Reading the interface between a nanobody and a HindI-like domain

The nanobody in this tutorial covers two helices and the N-terminal loop of its target, the type I restriction enzyme HindI endonuclease subunit-like C-terminal domain-containing protein. This surface mixes leucines and alanines with histidines, glutamines and acidic side chains.

Target sequence: MRPKRFTPLLSHDELAFYDAVAQNQSAVELQGEEVLAQIARELVGVMQRDTKTDWTVRDDVRAKLRSSIKRLLVKYRYPPDKQPEAIKLVIEQMEALAPHYAERARHAG

Starting nanobody: QLQLVESGGGLVQAGGSMRLSCAASRNIRYFRIGWHRQAPGKQRELVAKILLRVPNYADSVKGRFTISRDNTKNTVYLQMNSLKVEDTAVYYCAARDLTTEYDYWGQGTQVTVSS

All structures and outcomes here are computed predictions, untested by experiment. Each trial alters the baseline, the best design so far. Changed residues belong to the nanobody, and the residues they touch belong to the target. Numbering is sequential along each chain.

Q: In CDR1, Y30 rests against H12 and H100; in CDR3, L98 meets H12 and L15. Could Y30F and L98I boost predicted affinity?

A: No, it likely stays level, and the baseline stands. F30 keeps H12 but loses H100, while I98 keeps both partners. These conservative changes seem to preserve enough packing.

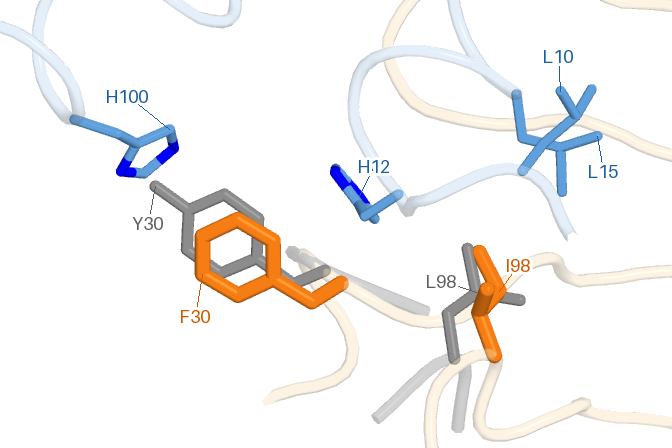
L98I and Y30F near target H12, L15 and H100, with old side chains gray, new ones orange and target residues blue. Dashes in these pictures mark polar contacts in a single prediction; the text follows the consensus of the predictions, so the two can differ.

Q: R29 grazes A96 and P99, and Y30 meets H12 and H100. In CDR2, L52 contacts H12, Q93, A96 and L97, while V54 contacts A20, L89 and Q93. Do R29M, Y30Q, L52Y and V54F predict stronger, weaker or unchanged binding?

A: Weaker. Y52 and F54 both reach D19, but the nanobody shifts, losing its R32 salt bridge to D19 and its L51 backbone bond to Q93. The larger rings may not fit the original seating.

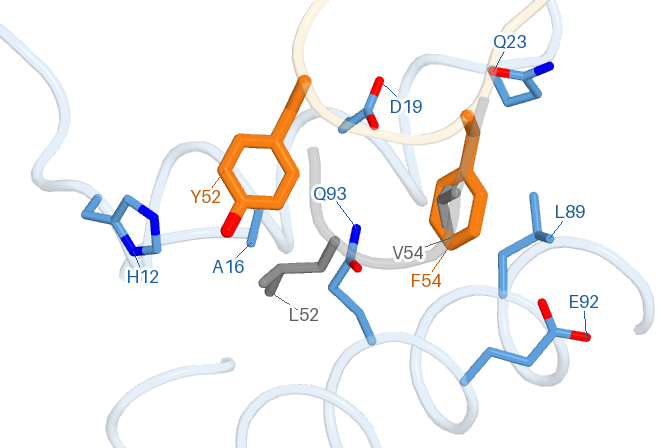
V54F and L52Y near target H12, D19 and Q93.

Q: G34 brushes M1, L51 lies against L15 and A16, and L52 and V54 span both helices. Do G34F, L51F, L52D and V54Y improve or worsen predicted binding?

A: They worsen it greatly, leaving no reliable bound arrangement. Crowding, or a charge on the hydrophobic A96 and L97 patch, could be responsible.

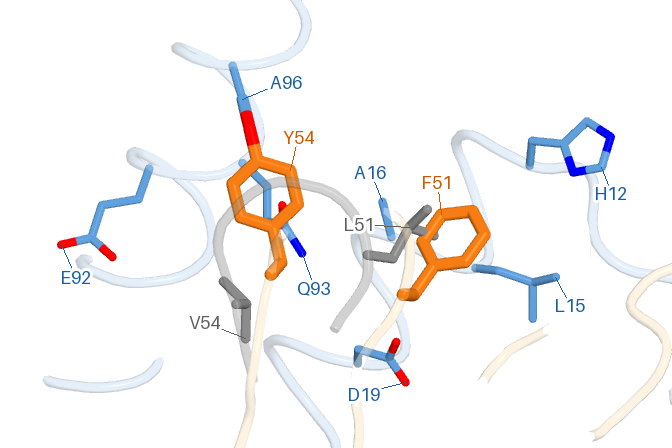
L51F and V54Y near target L15, A16 and Q93.

Q: L51 covers L15 and A16, while A95, E101 and D103 skim the target's N-terminal loop. True or false: L51W, A95F, E101D and D103K are predicted to beat the baseline.

A: False, the two roughly tie, and the baseline stays. W51 keeps leucine's contacts and hydrogen-bonds to the H12 backbone, but the other changed residues make no lasting contact, and nanobody L52 loses H12. Position 51 apparently has room for a large ring.

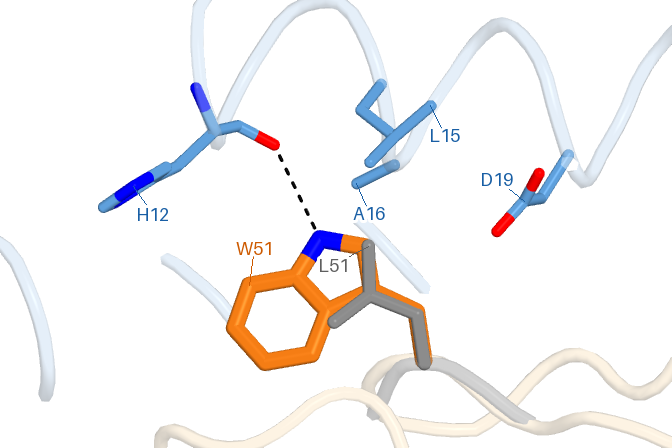
L51W near target H12, L15 and A16.

Q: R32 touches M1 and pairs with D19, L52 and V54 bridge the helices, and L98 meets H12 and L15. Are R32L, L52W, V54K and L98T a predicted help, hindrance or neither?

A: A large hindrance, with no dependable docking. Removing a salt bridge while putting lysine in a largely hydrophobic site may be too costly.

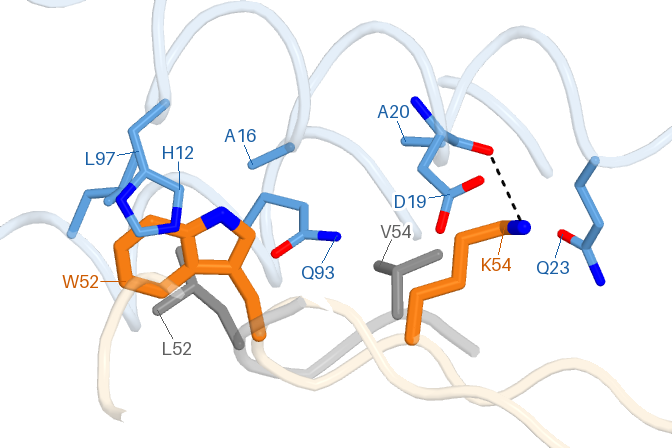
L52W and V54K near target A20, Q93 and L97.

Q: R53 forms a salt bridge with E95, P55's backbone bonds to Q23, L98 meets H12 and L15, and T99 has no stable partner. Is predicted binding worse after R53G, P55T, L98G and T99V?

A: Yes, far worse, and the nanobody's placement becomes uncertain. The glycines remove contacting side chains and may loosen both loops.

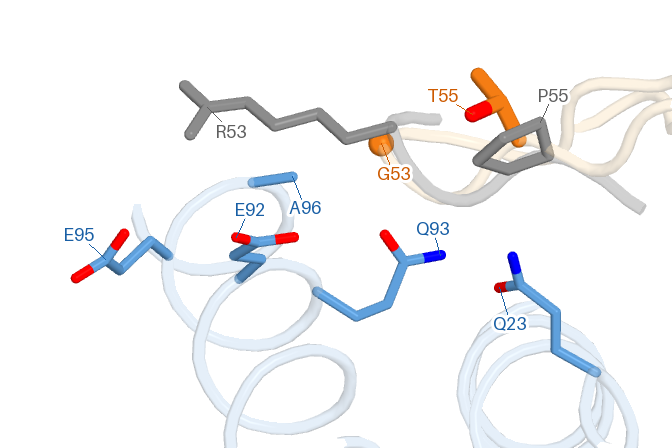
R53G and P55T near target Q23 and E95.

Q: R32 contacts M1 and D19, I33 grazes M1, and P55 holds Q23 through its backbone. Could R32Y, I33V and P55D boost predicted affinity?

A: Yes, and this becomes the baseline. Y32 trades the D19 salt bridge for a hydrogen bond and lies against M1, P3 and L15. D55 adds a hydrogen bond to Q23, V33 still only grazes M1, and nanobody L52 loses H12. Both the broader packing and the added bond may contribute.

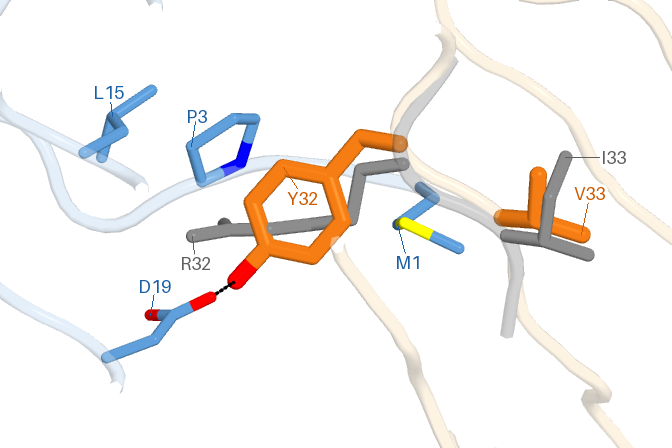
R32Y and I33V near target M1, P3, L15 and D19.

Q: Y32 now contacts M1, P3, L15 and D19, while V54 sits among D19, A20, L89 and Q93. Where do Y32I and V54Q belong: stronger, weaker or unchanged predicted binding?

A: Much weaker, without a trustworthy complex. Isoleucine may lack the ring's reach, and polar glutamine may suit valine's niche poorly.

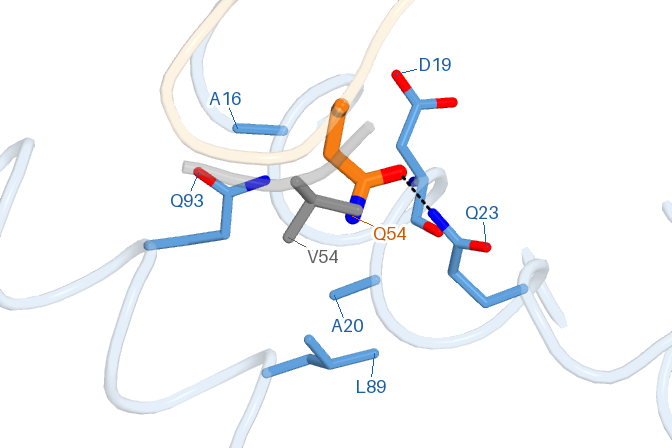
V54Q near target A20, L89 and Q93.

Q: Y32 bonds to D19, L51 covers L15 and A16, N56 skims D19 and Q23, and E101 brushes L9. Do Y32F, L51D, N56D and E101Q improve or worsen modelled binding?

A: They worsen it sharply, and no clear binding mode emerges. The new aspartates may be repelled by target D19, and D51 puts charge against a hydrophobic patch.

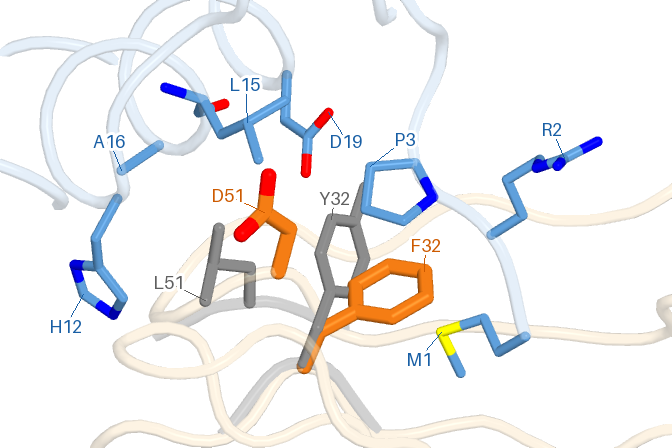
L51D and Y32F, overlaid on the baseline's pose, near target L15, A16 and D19.

Q: Y30 meets H12 and H100, G34 brushes M1, L52 contacts Q93, A96 and L97, and D55 bonds to Q23. True or false: Y30L, G34W, L52Y and D55L are expected to outperform the baseline.

A: False, they underperform. W34 reaches P3, Y52 trades Q93 for A16, and nanobody D103 gains a salt bridge to R5. However, L30 loses H12 and L55 keeps only the backbone bond to Q23, losses that may outweigh the gains.

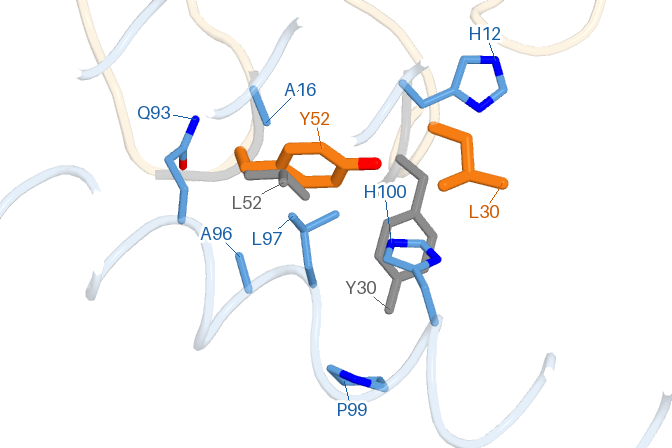
L52Y and Y30L near target H12, L97 and H100.

Q: L52 and R53 both touch Q93 and A96, R53 also pairs with E95, E101 grazes L9, and D103 meets M1. What is your verdict on L52F, R53G, E101D and D103Y: help, hindrance or neither?

A: A large predicted hindrance, with no credible placement. Losing arginine beside the target's acidic E92 and E95 is one plausible cause.

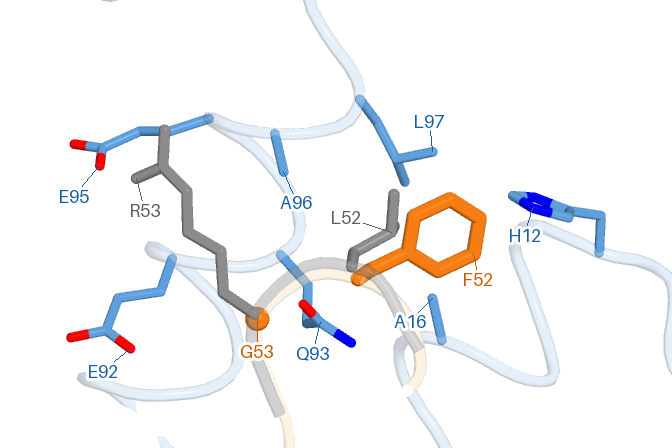
L52F and R53G, overlaid on the baseline's pose, near target E95, A96 and L97.

Q: L52 covers A96 and L97, R53 contacts E92 and E95, and D55 bonds to Q23. Is predicted binding worse after L52R, R53K and D55N?

A: Yes, far worse, and the docking is unresolved. Lysine keeps the charge and asparagine can still hydrogen-bond, so suspicion falls on arginine in leucine's hydrophobic site, though the trial cannot isolate it.

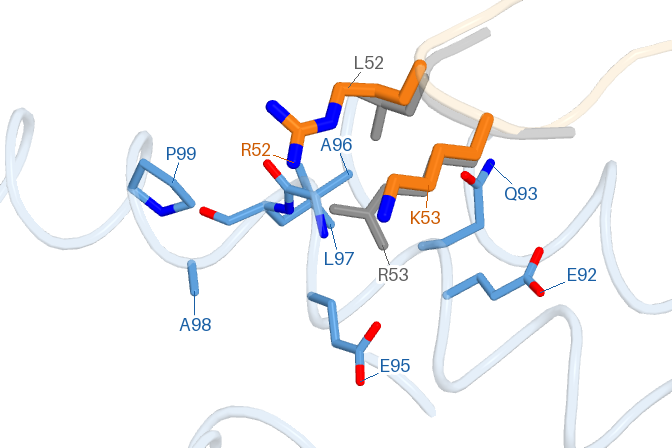
L52R and R53K, overlaid on the baseline's pose, near target E92, E95 and L97.

Q: Y32 contacts M1, P3, L15 and D19, R53 pairs with E95, R96 rests on P3, and D103 meets M1. Could Y32F, R53W, R96K and D103G raise computed affinity?

A: No, it falls steeply, leaving no reliable contacts to inspect. Tryptophan cannot replace the E95 salt bridge, which may explain part of the loss.

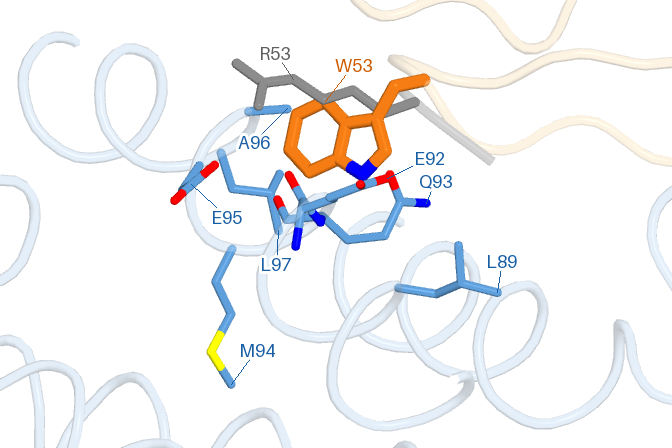
R53W, overlaid on the baseline's pose, near target E92, E95 and A96.

Q: Y32 spans M1, P3, L15 and D19, D55 holds Q23, and L98 meets H12 and L15. Do Y32R, D55P and L98M predict stronger, weaker or unchanged binding?

A: Much weaker. R32 only skims M1, L15 and D19, P55 keeps just the backbone bond, and nanobody L51 loses its bond to Q93. M98 retains leucine's partners, so the two reversions are the likelier cause.

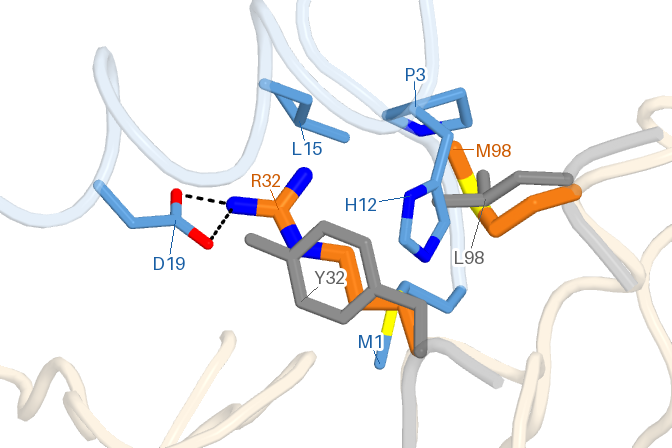
Y32R and L98M near target H12, L15 and D19.

Q: R29 has no stable partner, and R96 touches P3. Do R29E and R96Y improve or worsen predicted binding?

A: They improve it, and both enter the baseline. Y96 lies along M1, R2 and P3, while E29 makes no lasting contact. Nanobody R53 gains packing against E95, although Y32 loses its bond to target D19. The new ring's broad contact with the loop plausibly helps, but the shift in charge could matter too.

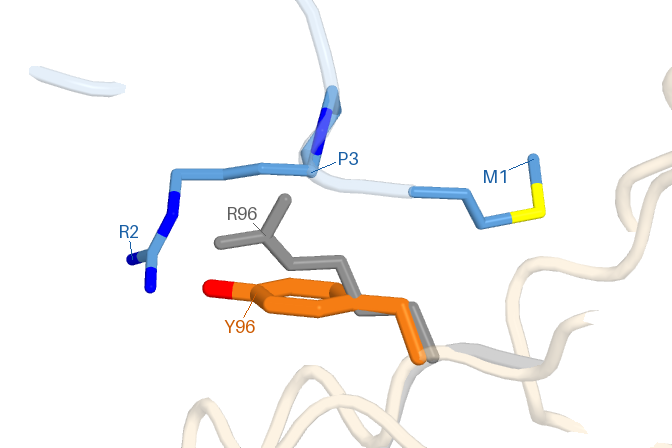
R96Y near target M1, R2 and P3.

Q: Y30 meets H12 and H100, L98 meets H12 and L15, E101 brushes R2, and D103 touches M1 and bonds to its backbone. True or false: Y30W, L98M, E101G and D103N are predicted to outperform the baseline.

A: True, and all are kept. W30 retains tyrosine's contacts and also reaches L97. M98 and N103 preserve their predecessors' contacts, G101 has no steady partner, and nanobody Y32 regains its bond to D19. The larger ring at 30 may bridge the helices better, though credit belongs to the group.

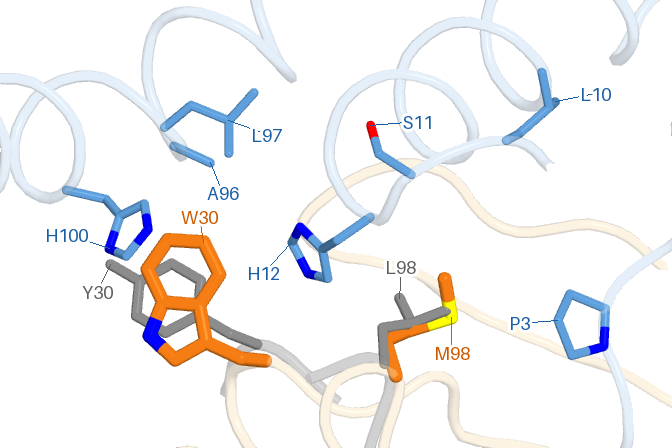
Y30W and L98M near target H12, L97 and H100.

This last design is the best overall, predicted to bind far better than the start through a confidently modelled interface. It carries R29E, Y30W, R32Y, I33V, P55D, R96Y, L98M, E101G and D103N.

Final nanobody: QLQLVESGGGLVQAGGSMRLSCAASRNIEWFYVGWHRQAPGKQRELVAKILLRVDNYADSVKGRFTISRDNTKNTVYLQMNSLKVEDTAVYYCAAYDMTTGYNYWGQGTQVTVSS

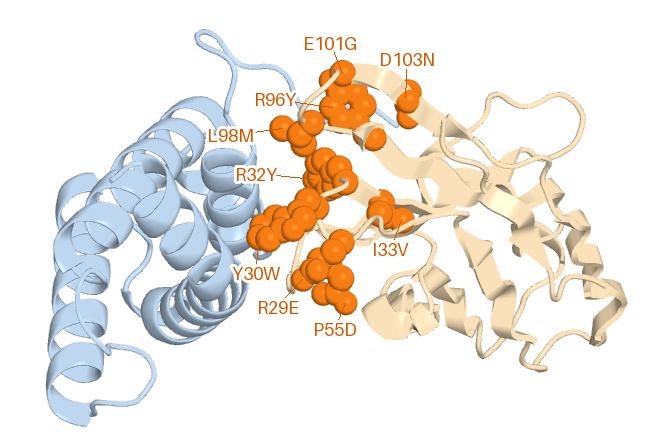
The final complex, with the target pale blue, the nanobody pale orange and side chains that differ from the start as orange spheres.

Because the changes come in groups, lessons about single positions are inferences. The predictions favor aromatic nanobody residues at three sites: tryptophan at 30 against H12, L97 and H100; tyrosine at 32 against M1, P3, L15 and D19; and tyrosine at 96 along the target's N-terminus. In CDR2, they favor a hydrophobic residue at 51, leucine at 52 and valine at 54 against the helices, with arginine at 53 for target E95 and aspartate at 55 for target Q23. Position 98 accepts a medium-sized hydrophobic side chain. They disfavor designs that put charge at 51, 52 or 54, bring bulky rings to 52 or 54, or give up the arginine at 53.